Designing a minibinder against a DUF3592 domain-containing protein from Acidobacteriota bacterium

Target sequence: MQKSFFRRLVDKILRRNSEDEYRKWLLRYGRVVEGRVIDADDESLNTTTIYYCYHISNVRYESSQLLTPEQGLHRAKYFPGAAVSVRFDPRYPGRAVVE

Starting binder: DDEDEDEEEERRRRYWERSRDPKELVKKLKKKAKMVKEENEEDRPLLARNLKNWLEYRIERMKEFGGDEEILEQIYELFQKLLQ

Predicted structure:
């Protein structure tokens, strides 16, 4: 164990910032496919994780996402069983976000 | 980062483990049915259809893992009563 607490904190901050930028990139440039919400797990009123699936060329992908605060204001769009728009990276189709 | 991926994988594993418990399924069903009835009256038929599809999927998966079919049938009957 060579990483200090401070280094681990900085690494987490940098990684989260990169994840936010990748989501923005996917929303702007990712390819679109229709997916389905498999389930939604509500840990609190403001914290929902959705589990969803989508198909690309007959290959099934499953992923999960913490809803953004804005998505949480429109939870009917992410109700279990709902159809959702999925943006994925064609280079790595398992890397996706839900609109 | 590998550590965040490990945490996410563990979260997904715990989710799937809990999703085999019929008591947890009933808790989720009651919460979701309440949402259908209270927050989207104009879209209620669509939300009810989505909830039905979700429940049928969950029951099918629980049967694949050896779930008690009588209990699962009772949960489906509860669903029908919760939506009328």

All structures and binding effects here come from computation, not from measurement.

1. The starting binder is the first incumbent, the design to beat. In mutant D4G+N50Q, loop residue D4 originally rests against target R15, and N50, in helix 3, against target G81. The prediction is that the pair weakens binding. No reliable bound structure emerges, so neither replacement can be singled out.

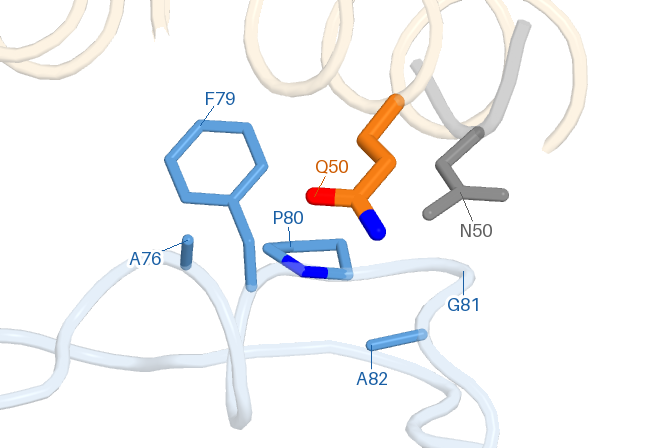
N50Q near target F79, P80 and G81, with the old side chain gray, the new one orange and target residues blue. Throughout, dashed lines are the polar contacts of just the one model drawn; the text counts only contacts that most of the models share.

2. D4W+L51I puts a large ring in place of D4, beside target R15, and changes L51 in helix 3, which only grazes target F79 and P80. For this mutant, predicted binding is diminished. Its placement is uncertain, leaving no contacts to explain the loss.

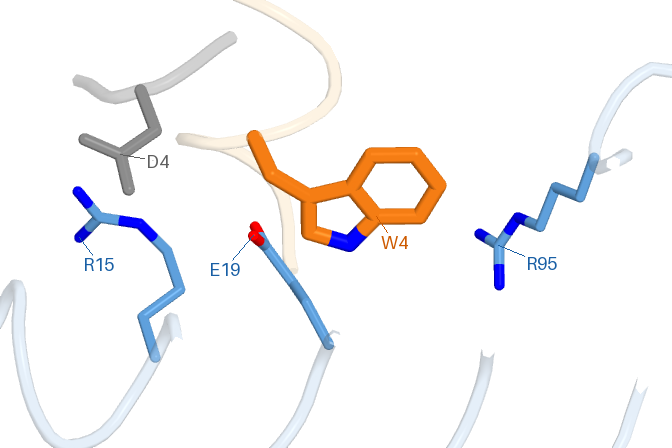
D4W with target R15, E19 and R95.

3. E39R+N40D changes two loop residues with no lasting target contact. Relative to the incumbent, it is predicted to be a poorer binder. The model cannot place it confidently, and the original contacts offer no explanation.

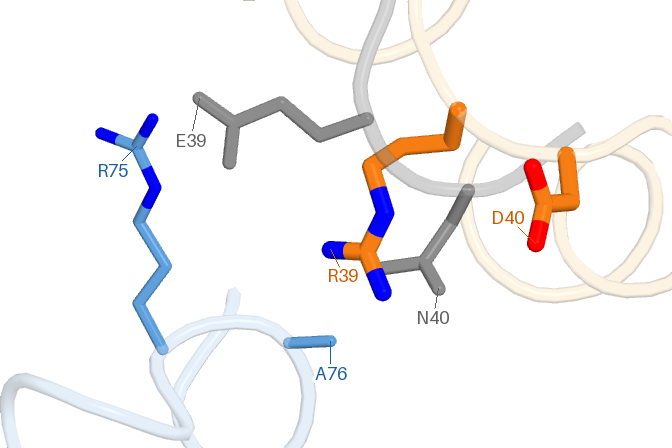
E39R+N40D, overlaid on the incumbent's pose, with target R75 and A76.

4. D1A+Y15I changes D1, which brushes target R15, and Y15 in helix 1, which lies against target D39 and Y51 and hydrogen-bonds to the former. Versus the incumbent, it is expected to bind worse. No dependable pose results, though short, branched isoleucine may cover this surface poorly.

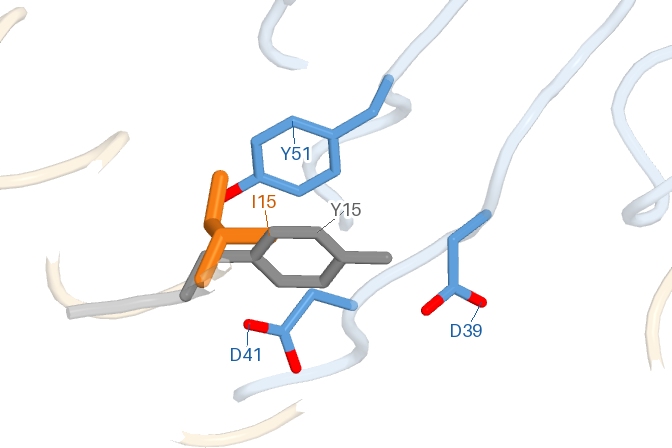
Y15I, overlaid on the incumbent's pose, with target D39, D41 and Y51.

5. D1N+Y15M revisits the same positions, exchanging the ring beside target D39 and Y51 for a flexible chain. Compared with the incumbent, its predicted binding is judged worse. Again the complex is uncertain; this binder may depend on the tyrosine, but D1 changes in both mutants too.

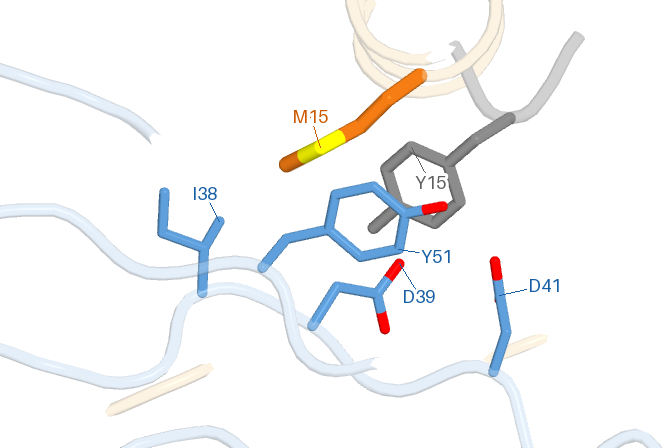
Y15M with target I38, D39, D41 and Y51.

6. R18 in helix 1 forms a salt bridge with target D41, and L47 in helix 3 leans on target F79. Were the binder to take on R18N+L47F, the predicted result would be a loss of binding. Without a trustworthy pose, the missing charge and the added bulk are both plausible causes.

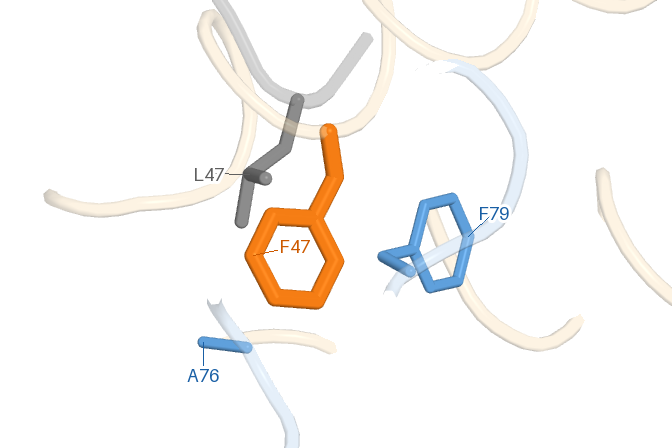
L47F with target A76 and F79.

7. N50F+W54N alters helix 3, where N50 touches target G81, and W54 covers target D39 and P80 while hydrogen-bonding to D39 and the I38 backbone. The model suggests that this weakens binding. It finds no convincing arrangement, perhaps because asparagine cannot fill the space of a large ring.

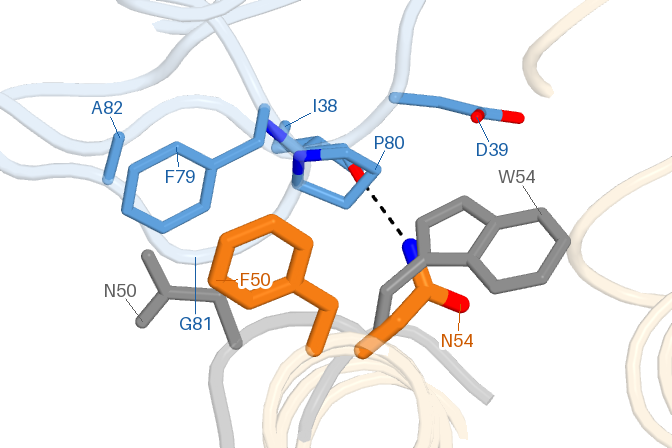
N50F+W54N with target I38, D39, P80 and G81.

8. R12L+Y15Q changes R12 in helix 1, which hydrogen-bonds to target S64, and Y15, which meets target D39 and Y51. In this mutant, computed binding is diminished. The pose is unresolved, and every mutant so far that alters Y15 has lost, though always with a second replacement.

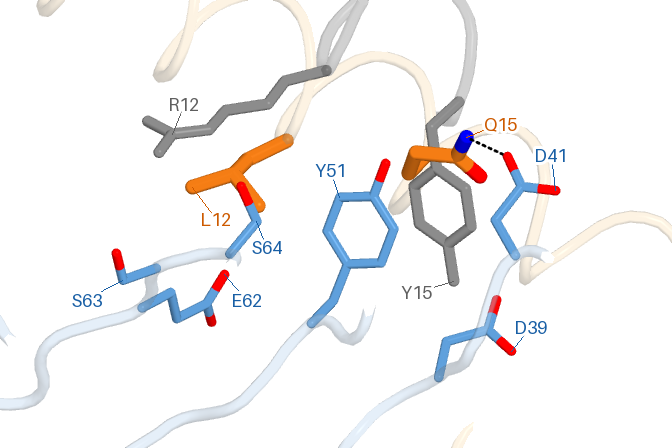
R12L+Y15Q with target D39, Y51, E62 and S64.

9. R12L+K32Y again removes the hydrogen bond to target S64. It also replaces K32 in helix 2, which pairs with target D39, hydrogen-bonds to the A40 backbone and touches F79 and P80. Relative to the incumbent, this makes a far better predicted binder, and both replacements are carried forward. L12 settles against target E62 and S63, and binder E8 gains a hydrogen bond to S63. Y32 hydrogen-bonds to target D39 and the A40 backbone while lying against F79 and P80. A rigid ring probably suits that nonpolar patch better than flexible lysine, although the credit belongs to the pair.

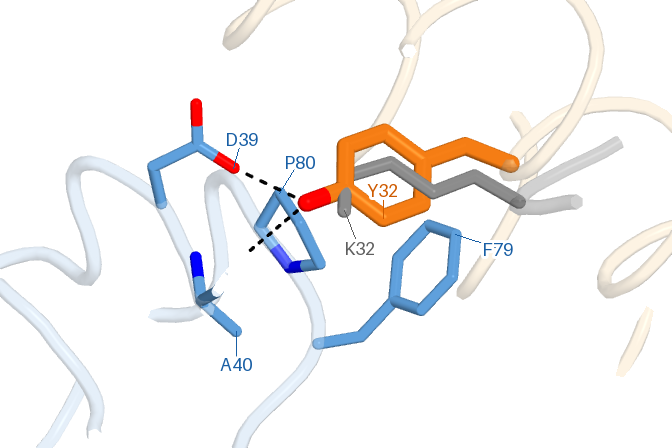
K32Y with target D39, A40, F79 and P80.

10. D4P+Y32F removes the acid of D4, now paired with target R15, and the Y32 hydroxyl that bonds to target D39 and A40. Versus the incumbent, it is predicted to bind about equally well, and is not adopted. P4 makes no lasting contact, while F32 loses the hydrogen bonds but still covers target F79 and P80. The ring therefore seems more important than its hydroxyl.

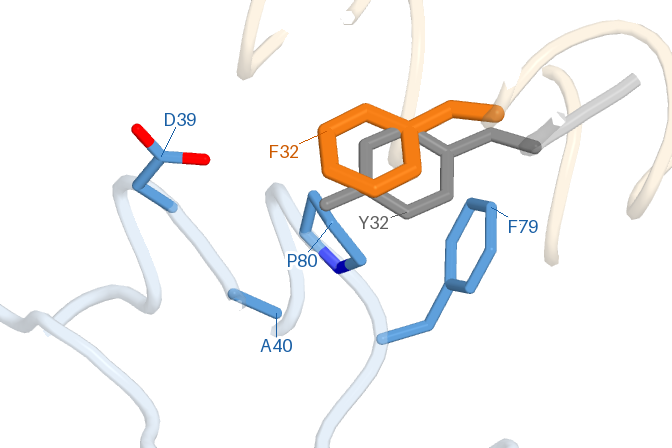
Y32F with target D39, A40, F79 and P80.

11. E8Q+N53Q changes E8 in helix 1, hydrogen-bonded to target S63 and the S64 backbone, and N53 in helix 3, which skims target R36. Set against the incumbent, its modelled binding is judged equivalent, so the incumbent stays. Q8 keeps the bond to S63, and Q53 remains peripheral. A neutral amide apparently serves as well as an acid at position 8.

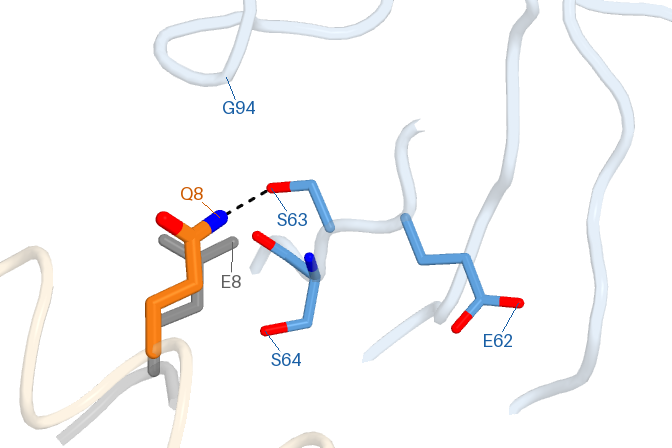
E8Q with target E62, S63 and S64.

12. L12 rests on target E62 and S63, and V36, in helix 2, on target F79. Were the binder to take on L12R+V36F, a loss of binding would be expected. R12 hydrogen-bonds to target S63 and S64, but binder E8 loses its hold on S63, and F36 scarcely reaches F79. Lost packing at either site could be responsible; a larger side chain need not make more contact.

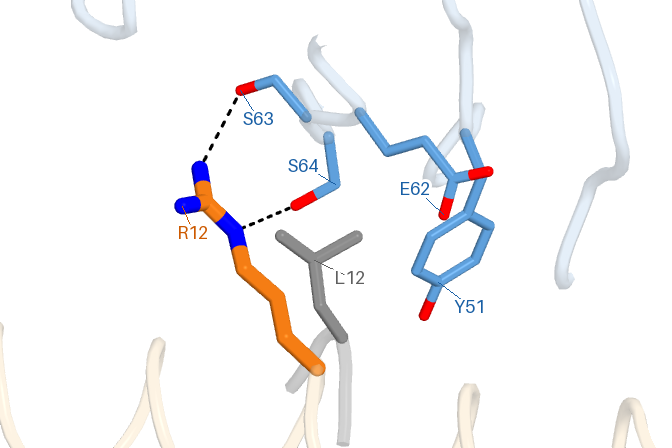
L12R with target Y51, E62, S63 and S64.

13. E3R+E5D changes the opening loop, where E3 grazes target R15 and E5 forms a salt bridge with target R95. The prediction is that binding is essentially unchanged, and neither replacement is kept. D5 preserves the bridge, while R3 sits near the like charge of R15. A mobile terminus may tolerate such repulsion.

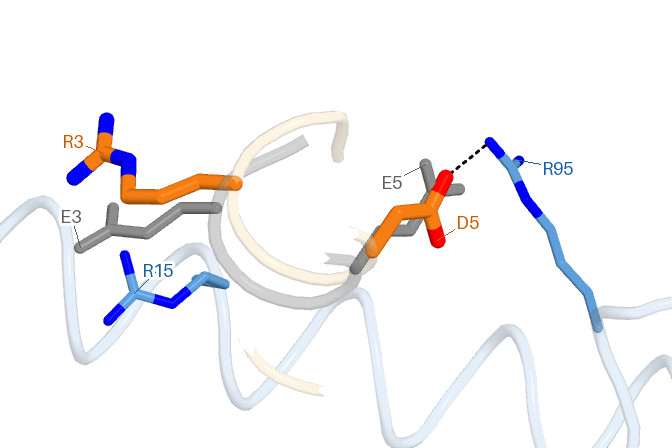
E3R+E5D with target R15 and R95.

14. W16Q+W54F replaces two tryptophans. W16, in helix 1, touches target I38 and E62 and hydrogen-bonds to E62; W54 touches target P80 and bonds to the I38 backbone. In this mutant, predicted binding is enhanced, and it becomes the incumbent. Q16 keeps the bond to E62, while F54 gives up its hydrogen bond and lies across target I38, D39 and P80. Binder Y57 and R61 gain contacts with target C53 and R60, respectively, though Y15 loses its bond to D39. Together, the smaller side chains may let the helices seat more closely.

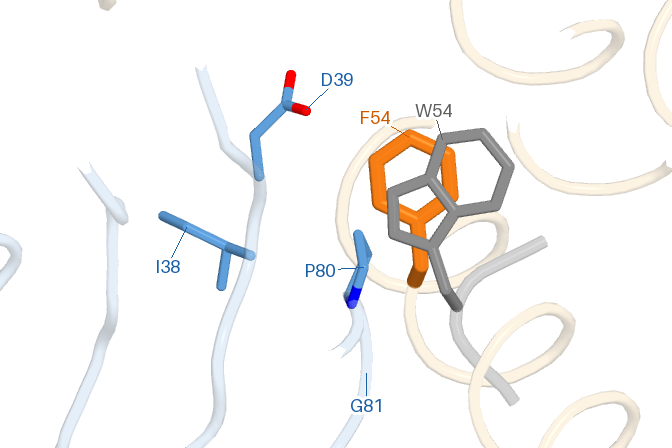
W54F with target I38, D39, P80 and G81.

15. Y15M+Y57L replaces Y15, now lying on target I38, D39 and Y51, and Y57 in helix 3, which touches target I38 and C53 and hydrogen-bonds to E62. Relative to the incumbent, it is an equivalent binder in the model, and is set aside. M15 covers the same residues, while L57 shifts to target R36. Y15M was part of a loss in mutant 5, so its effect may depend on the surrounding interface or the accompanying replacement.

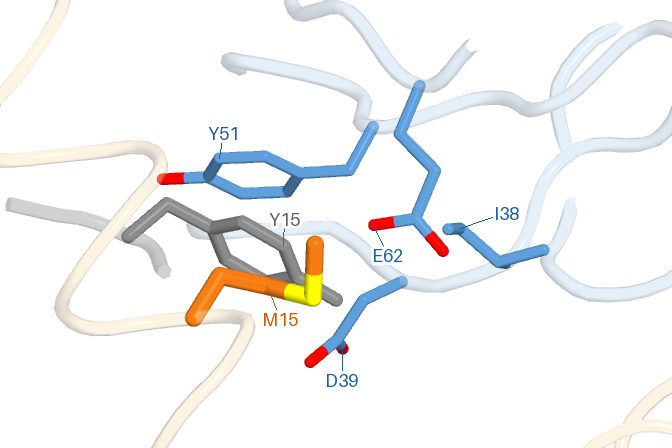
Y15M with target I38, D39, Y51 and E62.

16. E7A+L12I changes E7 in helix 1, which has no persistent target contact, and L12, against target E62 and S63. Versus the incumbent, it is expected to bind about as well, and the incumbent remains. A7 stays free, and I12 touches target S63 and S64. Either aliphatic shape seems to fit here.

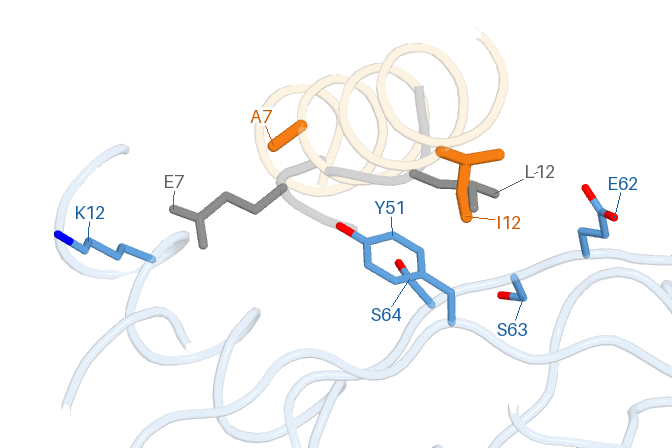
E7A+L12I with target Y51, E62, S63 and S64.

17. R11K+R61F replaces two arginines. R11, in helix 1, lies on target T49 and Y51; R61, in helix 3, forms a salt bridge with target E62 and rests against R60 despite their like charges. Compared with the incumbent, predicted binding is judged worse. K11 pairs with target E43 and hydrogen-bonds to T49, but F61 finds no steady partner, and binder E64 loses its bridge to target R60. Disruption of this charge network is the likelier cause.

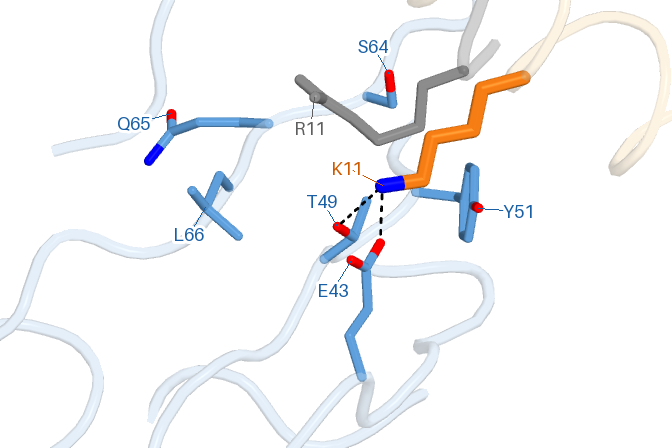
R11K with target E43, T49 and Y51.

18. R11 lies on target T49 and Y51, and Y15 on target I38, D39 and Y51. Were the binder to take on R11Q+Y15F, no real change in binding would be predicted, so the incumbent holds. Q11 hydrogen-bonds to target E43 and Y51, and F15 keeps the tyrosine's packing. Neither the charge at 11 nor the hydroxyl at 15 appears essential in this design.

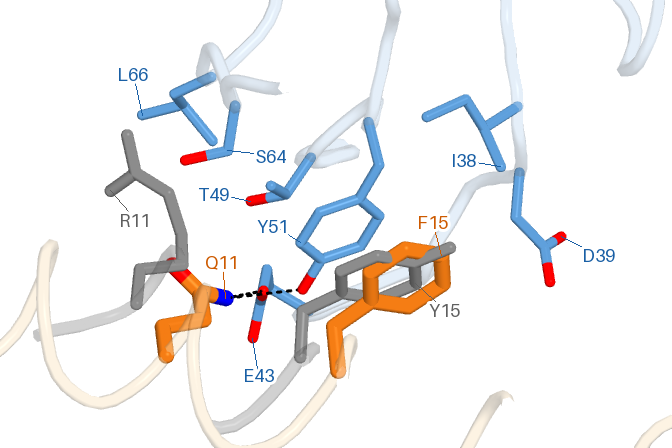
R11Q+Y15F with target I38, D39, E43 and Y51.

19. Y57H+R61G changes Y57, which contacts target I38, C53 and E62, and R61, which contacts target R60 and E62. The prediction is that this greatly weakens binding. H57 only brushes R60, G61 has no steady contact, and the bridge from binder E64 to target R60 again disappears. Glycine may also destabilize the helix. Since Y57L was tolerated and both mutants lacking R61 lose, the arginine probably matters, although no mutant isolates it.

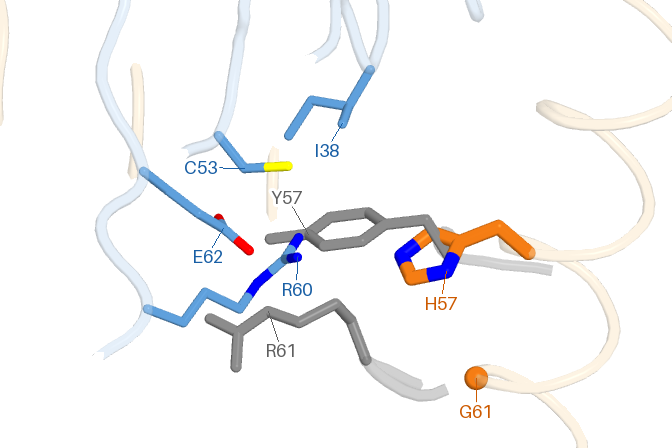
Y57H+R61G with target I38, C53, R60 and E62.

The best design overall is mutant 14, which carries R12L+W16Q+K32Y+W54F and is predicted to bind far better than the starting binder, with a confidently modelled interface.

Final binder: DDEDEDEEEERLRRYQERSRDPKELVKKLKKYAKMVKEENEEDRPLLARNLKNFLEYRIERMKEFGGDEEILEQIYELFQKLLQ

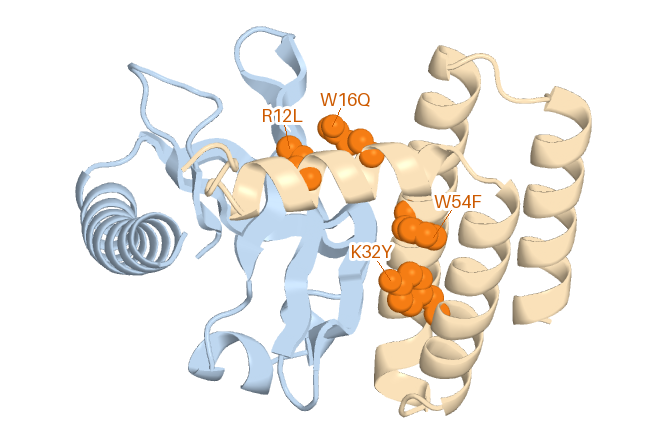
The final complex, with the target pale blue, the binder pale orange and side chains that differ from the start as orange spheres.

The predictions favor a binder that covers target I38, F79 and P80 with well-fitted nonpolar side chains. That means an aromatic ring at binder position 32, with or without a hydroxyl, and phenylalanine at 54, with M35, V36 and L47 gathered around target F79. Along helix 1, they favor leucine or isoleucine at 12, glutamine at 16 to hydrogen-bond with target E62, and tyrosine, phenylalanine or, in the improved binder, methionine at 15 against target Y51. Tyrosine or leucine serves at 57.

Complementary charges surround this packing. Binder R18, K28, K31 and R58 meet the target's acidic D39, D41 and D42, while binder R61 pairs with target E62, and binder E60 and E64 with target R60. The opening loop and positions 7, 8 and 11 appear more forgiving in the improved designs.

The predictions argue against removing R61, adding bulk at 36 or 47, or placing a small polar residue at 54, with the caution that each of these was tried only alongside another replacement.